# Working over a helical minibinder against a DUF4265 protein

The surface this binder covers is mostly loops, with acidic residues scattered among tryptophans and a phenylalanine. It belongs to a DUF4265 domain-containing protein from Flavobacteriales, and the 71-residue minibinder meets it chiefly with its third helix.

Target: MNKADTLKKYIETESFEELSALNSQLIFWVDWREEDDAIVEYCEKCINTGTLNAEMGYSGDELLLTIKYKDQVFTEKVMDRDPTLIFLNRVLQPDYEIRFCKGSDGSDTLAFLPLSKAEWLELENIHGKEKLDDLFEVINQDTQMFSKEWDFE

Starting binder: MTEREKVLKVVEEEKEYFKSLSPGEKEFFYAVVLDDIVYEFLERFYGGKKYTEEQFRKVKGMLEYWFRRLR

Predicted complex (target, then binder):
Amino acid sequence: MNKADTLKKYIETESFEELSALNSQLIFWVDWREEDDAIVEYCEKCINTGTLNAEMGYSGDELLLTIKYKDQVFTEKVMDRDPTLIFLNRVLQPDYEIRFCKGSDGSDTLAFLPLSKAEWLELENIHGKEKLDDLFEVINQDTQMFSKEWDFE
Amino acid sequence: MTEREKVLKVVEEEKEYFKSLSPGEKEFFYAVVLDDIVYEFLERFYGGKKYTEEQFRKVKGMLEYWFRRLR
């Protein structure tokens, strides 16, 4: 079953149960407790490039995340959780794009879907761009994922 | 005050205590003391409101994240 077929039921039903049932080799989940390099590992398990890996370490007082992808090395200071996801998504361009699964919003653990650009286009052709934008938020410098305010009513 | 600001305020208040802890004492901090800090956080900033186990885990996770960033 290809990725589009696997995602179809979630996209059509929009139910959290369908989102949470998706295979961990398709979608990955992150909470505040994950180490930032583990996030990169989870992403690699989904896209299977064979070349994406990361490590963390201090340089003086600064915690650095180093991501290797293909023949390139990228390093950024770890400042908060959202910047790590933004950084990872930027490293993968233009080959892959990670989107935030909005159906996980409000949970203590958030879901992210990394697909190739071709796979995103296929889903948009099948379901419509507006539908995908409602379910899967594009990650850019302004995207709030872990930084969203809590709602204690 | 944002959730981030509330969390960082508490982390700053406990900073010298936390930094005084040995590695073994930090393990005890995460296993035991942190829950008390989360309870106090929720009472302080959200007293009189109900919260779910999931909301407790969110607060705990974010506090732990920032405590682990203290050297």

All structures and binding changes described here are computed, and none has been measured.

## Trial 1: E3M+G47P

E3M+G47P is predicted to be beneficial and becomes the running best. In the binder's first helix, E3 sits against the target's W150 and the like-charged E149. Methionine leans on F152 instead and hydrogen bonds to E149 through its backbone. Loop position 47 has no lasting target contact as glycine or proline. Relieved repulsion or a stiffer loop could each be responsible.

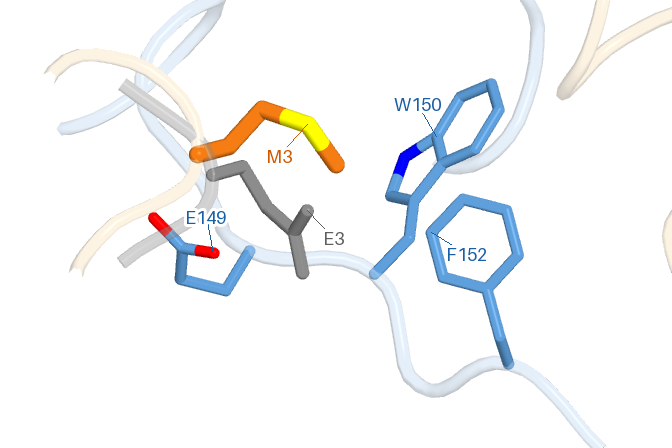
E3M beside target E149, W150 and F152, with the old side chain gray, the new one orange and the target's residues blue. Dashes in these pictures mark polar contacts in a single prediction; the description keeps to bonds found in a majority of the models.

## Trial 2: K50Y+R57Q

K50Y+R57Q is expected to reduce affinity. Binder loop residue K50 makes a backbone hydrogen bond with the target's E153, whereas tyrosine only grazes F152. On helix 3, glutamine at 57 reaches target R33 and still lies against D108, but gives up the salt bridge to it. Either loss could matter.

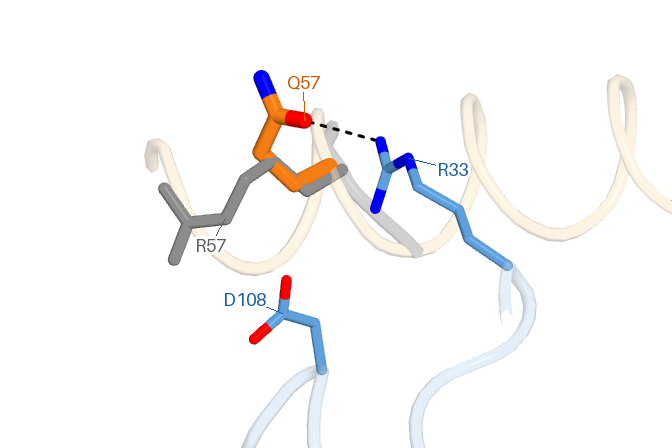
R57Q with target R33 and D108.

## Trial 3: R68H

For R68H, the predicted effect is negative. Neither side chain holds a steady target contact from this helix 3 position, so contacts do not explain the result. Losing positive charge near an acidic surface is one possibility.

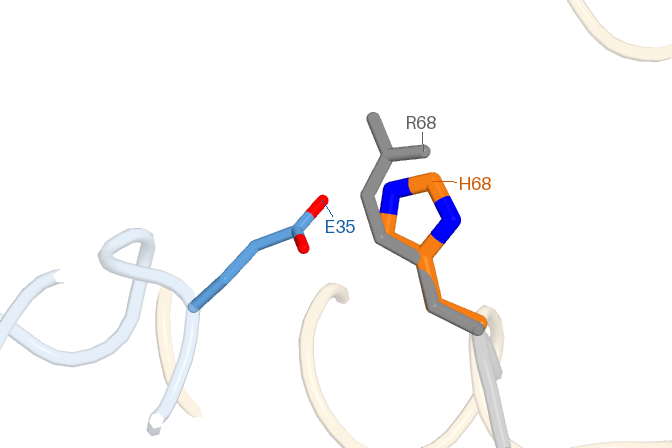
R68H with target E35.

## Trial 4: W66H+R68E

W66H+R68E is predicted to be strongly deleterious. The binder's W66, on helix 3, rests on target D80, and the smaller histidine just brushes M79 and D80. Glutamate at 68 finds no steady partner and brings acid toward an acidic target. New polar contacts from binder K58, Y65 and R69 apparently do not compensate.

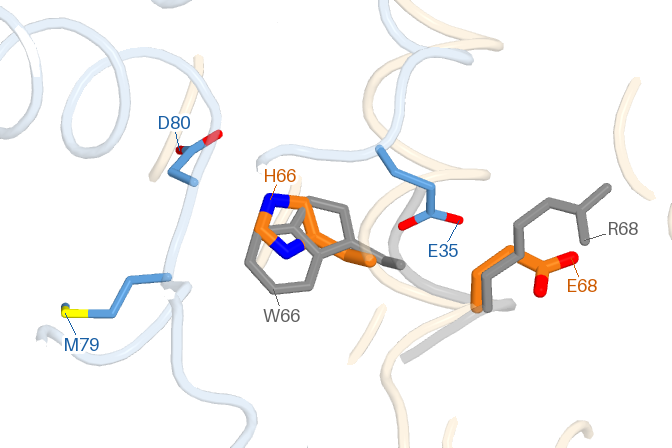
W66H+R68E with target E35, M79 and D80.

## Trial 5: Y65R+R71K

Y65R+R71K is expected to reduce affinity sharply. In the running best, Y65 lies across the target's W32, D80 and R81, and the terminal R71 rests on Y58. The variant cannot be placed reliably, so its contacts are unknown. I suspect the loss of the tyrosine ring, though the pair does not isolate it.

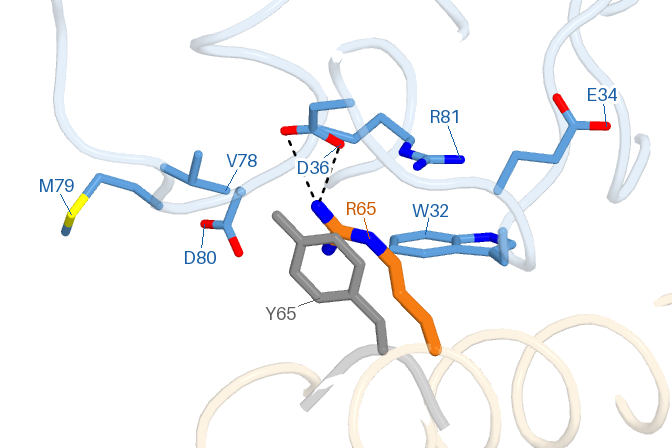
Y65R with surrounding target residues, including W32, D80 and R81.

## Trial 6: L42F+R69I

The predicted effect of L42F+R69I is negative. Phenylalanine in helix 2 meets target F152 as leucine does, but binder K49 and Y51 lose touch with that ring. On helix 3, isoleucine at 69 exchanges a salt bridge with target D36 and contact with L63 for a backbone hydrogen bond to Y58. Crowding around F152 and the missing charge pair are both plausible costs.

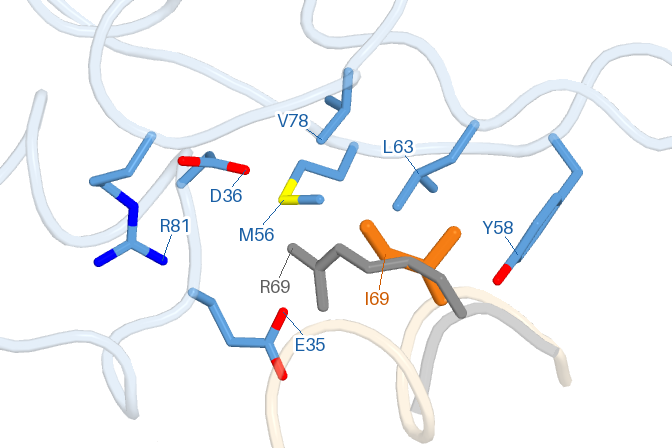
R69I with nearby target residues, including D36, Y58, L63 and R81.

## Trial 7: M3R+Q55G

M3R+Q55G is predicted to be highly deleterious. Binder M3 and Q55 both lie against target F152, and Q55 also covers W150. No trustworthy binding arrangement emerges for the variant. Arginine puts charge beside these rings, while glycine removes a side chain and may loosen helix 3.

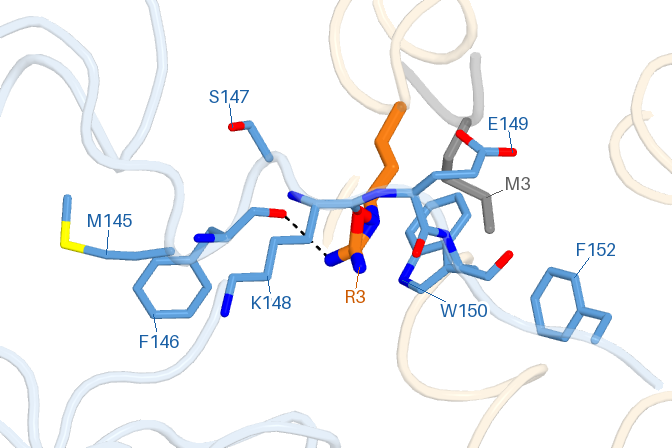
M3R with nearby target residues, including E149, W150 and F152.

## Trial 8: K26R

K26R is predicted to be neutral, and the running best keeps lysine. This helix 2 position stays clear of the target with either residue, and the charge is unchanged.

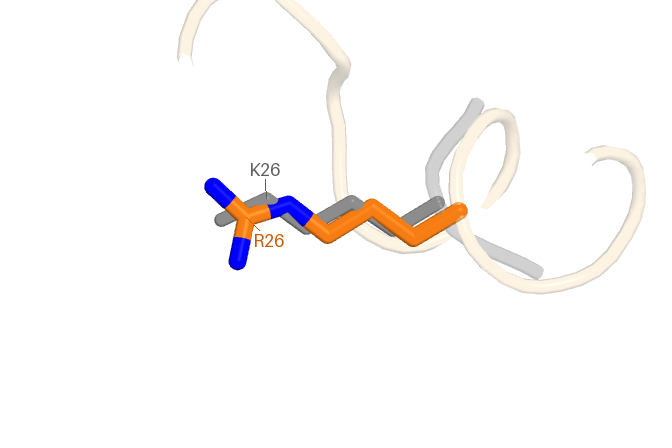
K26R, with no target residue near enough to draw.

## Trial 9: E54V+R71H

E54V+R71H is expected to leave affinity essentially unchanged and is not carried forward. Valine on helix 3 removes a like charge beside target D108 and nestles against both it and S107. Histidine at 71 keeps the contact with target Y58 and adds a hydrogen bond. These apparent gains may be small or offset by other costs.

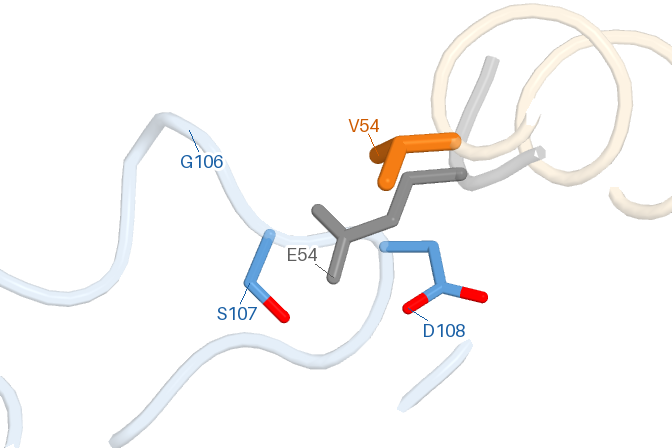
E54V with target G106, S107 and D108.

## Trial 10: M62R

M62R is expected to enhance affinity and joins the running best. Like methionine, arginine lies against target W32 from the middle of helix 3. Nearby, binder K58 gains hydrogen bonds to the backbone of D105 and S107, and V59 settles on W150. Arginine probably suits the site because it can cover an aromatic ring while bringing positive charge to acidic surroundings.

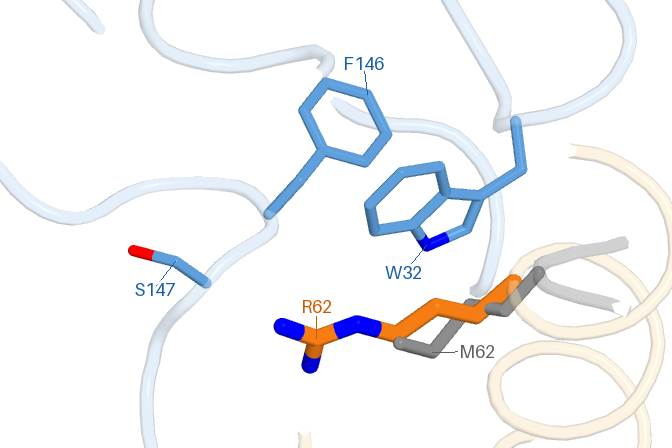
M62R with target W32, F146 and S147.

## Trial 11: R57Y

For R57Y, the predicted effect is strongly negative. Tyrosine still touches target D108 but cannot form arginine's salt bridge. Glutamine loses the same bridge in trial 2, which suggests that contact alone is not enough here and the charge matters.

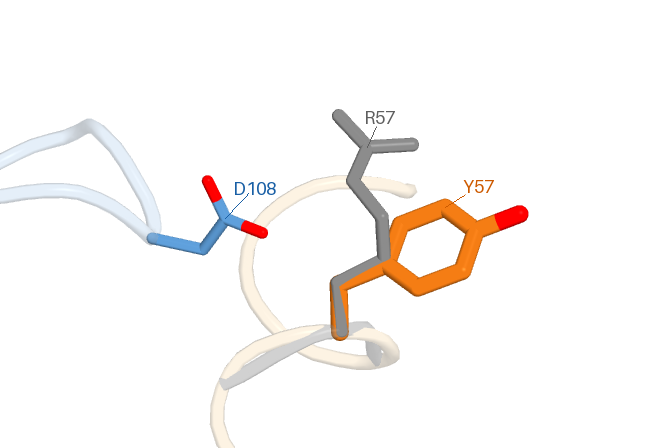
R57Y with target D108.

## Trial 12: K58D+W66R

K58D+W66R is predicted to be neutral and is not kept. Aspartate at 58 trades lysine's hydrogen bonds to the backbone of target D105 and S107 for bonds to W32 and W150. Arginine at 66 replaces ring packing with a salt bridge to D80 and a hydrogen bond to the M79 backbone. Binder R62 also reaches the backbone of target F146 and K148, while V59 leaves W150. Gains and losses may cancel.

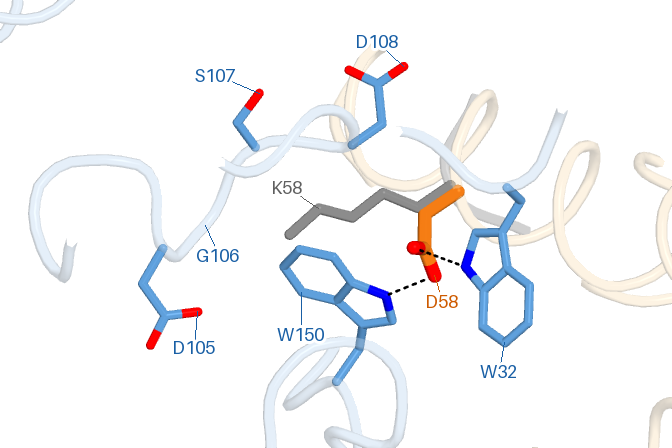
K58D with nearby target residues, including W32, D105, S107, D108 and W150.

## Trial 13: W66K

W66K is expected to reduce affinity substantially. Lysine makes the same kinds of bonds to target D80 and M79 as arginine does in trial 12, and binder E64 loses contact with R33. A salt bridge alone seems a poor substitute for tryptophan's broad face. The arginine variant may owe its milder result to its flat guanidinium group or to the accompanying K58D.

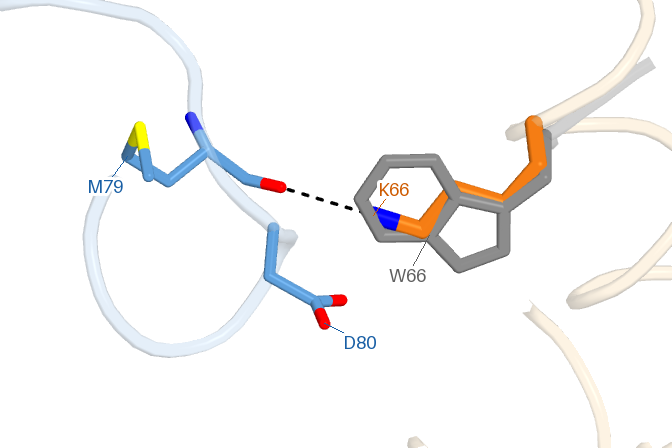
W66K with target M79 and D80.

## Trial 14: R4K+V59I

The predicted effect of R4K+V59I is positive, and both changes enter the running best. Lysine in helix 1 preserves the salt bridge with target D80. On helix 3, valine touches W150, whereas the larger isoleucine reaches F152 too. Fuller packing is the likelier explanation, although neither change is tested alone.

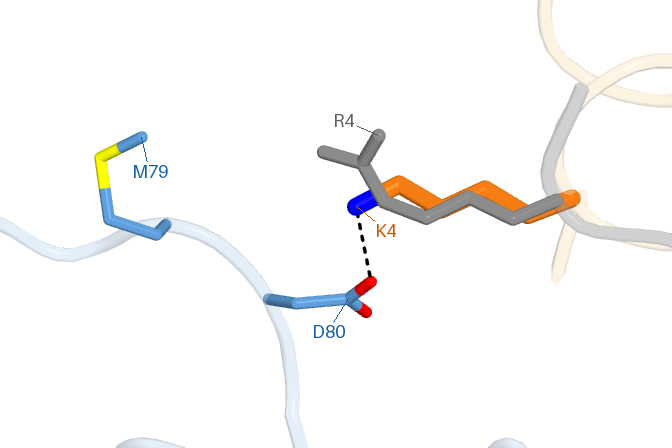
R4K with target M79 and D80.

## Trial 15: T2H+E54K

T2H+E54K is predicted to be markedly deleterious. Near the binder's N terminus, histidine skims target E149 just as threonine does. In the running best, E54 hydrogen bonds to the backbone of D108 despite their like charges. Lysine loses that bond and hardly reaches D108, so no salt bridge results.

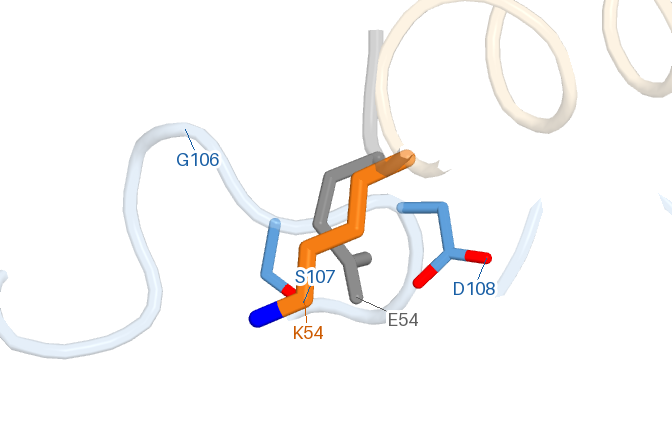
E54K with target G106, S107 and D108.

## Trial 16: T2L+E54K

With T2L+E54K, the predicted effect is again strongly negative. Leucine makes fuller contact with target E149, and binder W66 picks up M79, but K54 only skirts G106, S107 and D108. The shared change points to E54K. Since valine is tolerated in trial 9, the trouble may be lysine itself, perhaps its charge beside binder R57 and K58.

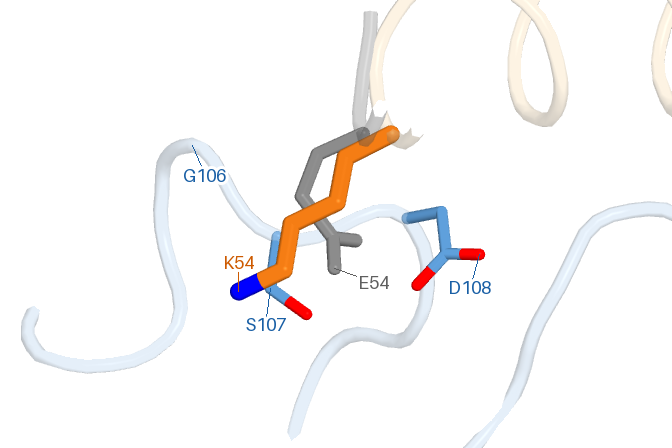
E54K with target G106, S107 and D108.

## Trial 17: K49H+R71F

K49H+R71F is expected to reduce affinity greatly. Histidine in the binder's loop stays on target F152 and replaces packing against E153 with a hydrogen bond to its backbone. Phenylalanine at 71 remains on Y58, while binder K58 loses its bond to D105. These modest shifts hardly explain so large a drop, but both changes remove positive charge, which may contribute.

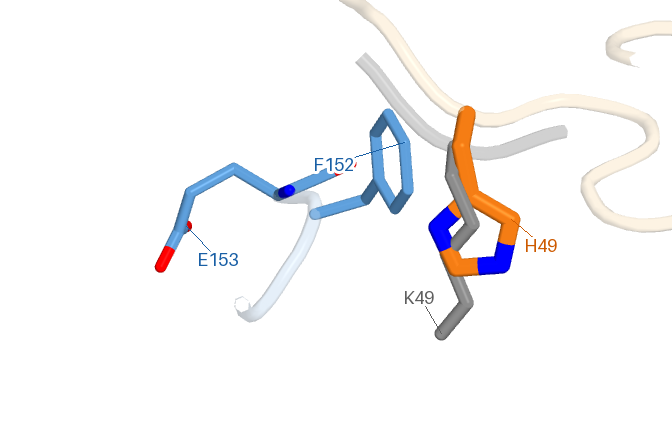
K49H with target F152 and E153.

## The resulting design

The best design comes from trial 14 and carries E3M+R4K+G47P+V59I+M62R. It is expected to enhance affinity greatly over the start, and its interface is modelled with confidence.

Final binder: MTMKEKVLKVVEEEKEYFKSLSPGEKEFFYAVVLDDIVYEFLERFYPGKKYTEEQFRKIKGRLEYWFRRLR

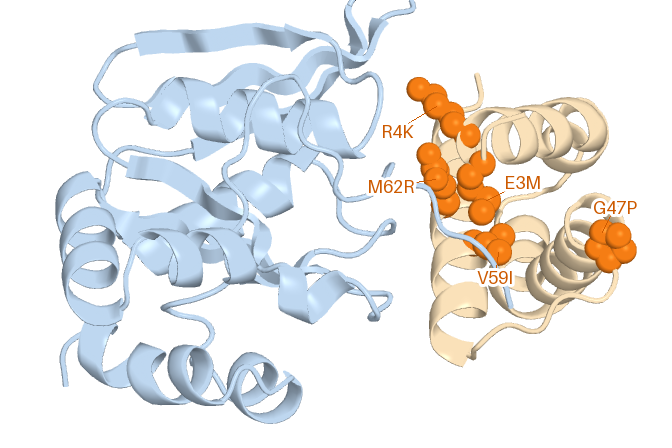
The final complex, with the target pale blue, the binder pale orange and the side chains that differ from the start as orange spheres.

## What this target wants

The predictions favor close, largely nonpolar packing around the target's W150 and F152, supplied by binder M3, L42, Y46, Y51, Q55 and I59, with K49 alongside. Further along helix 3, they favor arginine at 62 against target W32, and retaining the large aromatics Y65 and W66 around D80.

Around these contacts, the favored binder residues are basic: K4 pairs with target D80, R57 with D108, and R69 with D36, while K58 bonds to the D105 backbone. The evidence is clearest for R62, R57 and W66, each tested by a single change.

The predictions argue against removing the charge at 57 or 68, putting lysine at 54 or 66, and, less certainly, stripping the side chain at 55 or the ring at 65. Although the target is acidic, positive charge seems to help only where it fits, and a new salt bridge need not repay lost packing.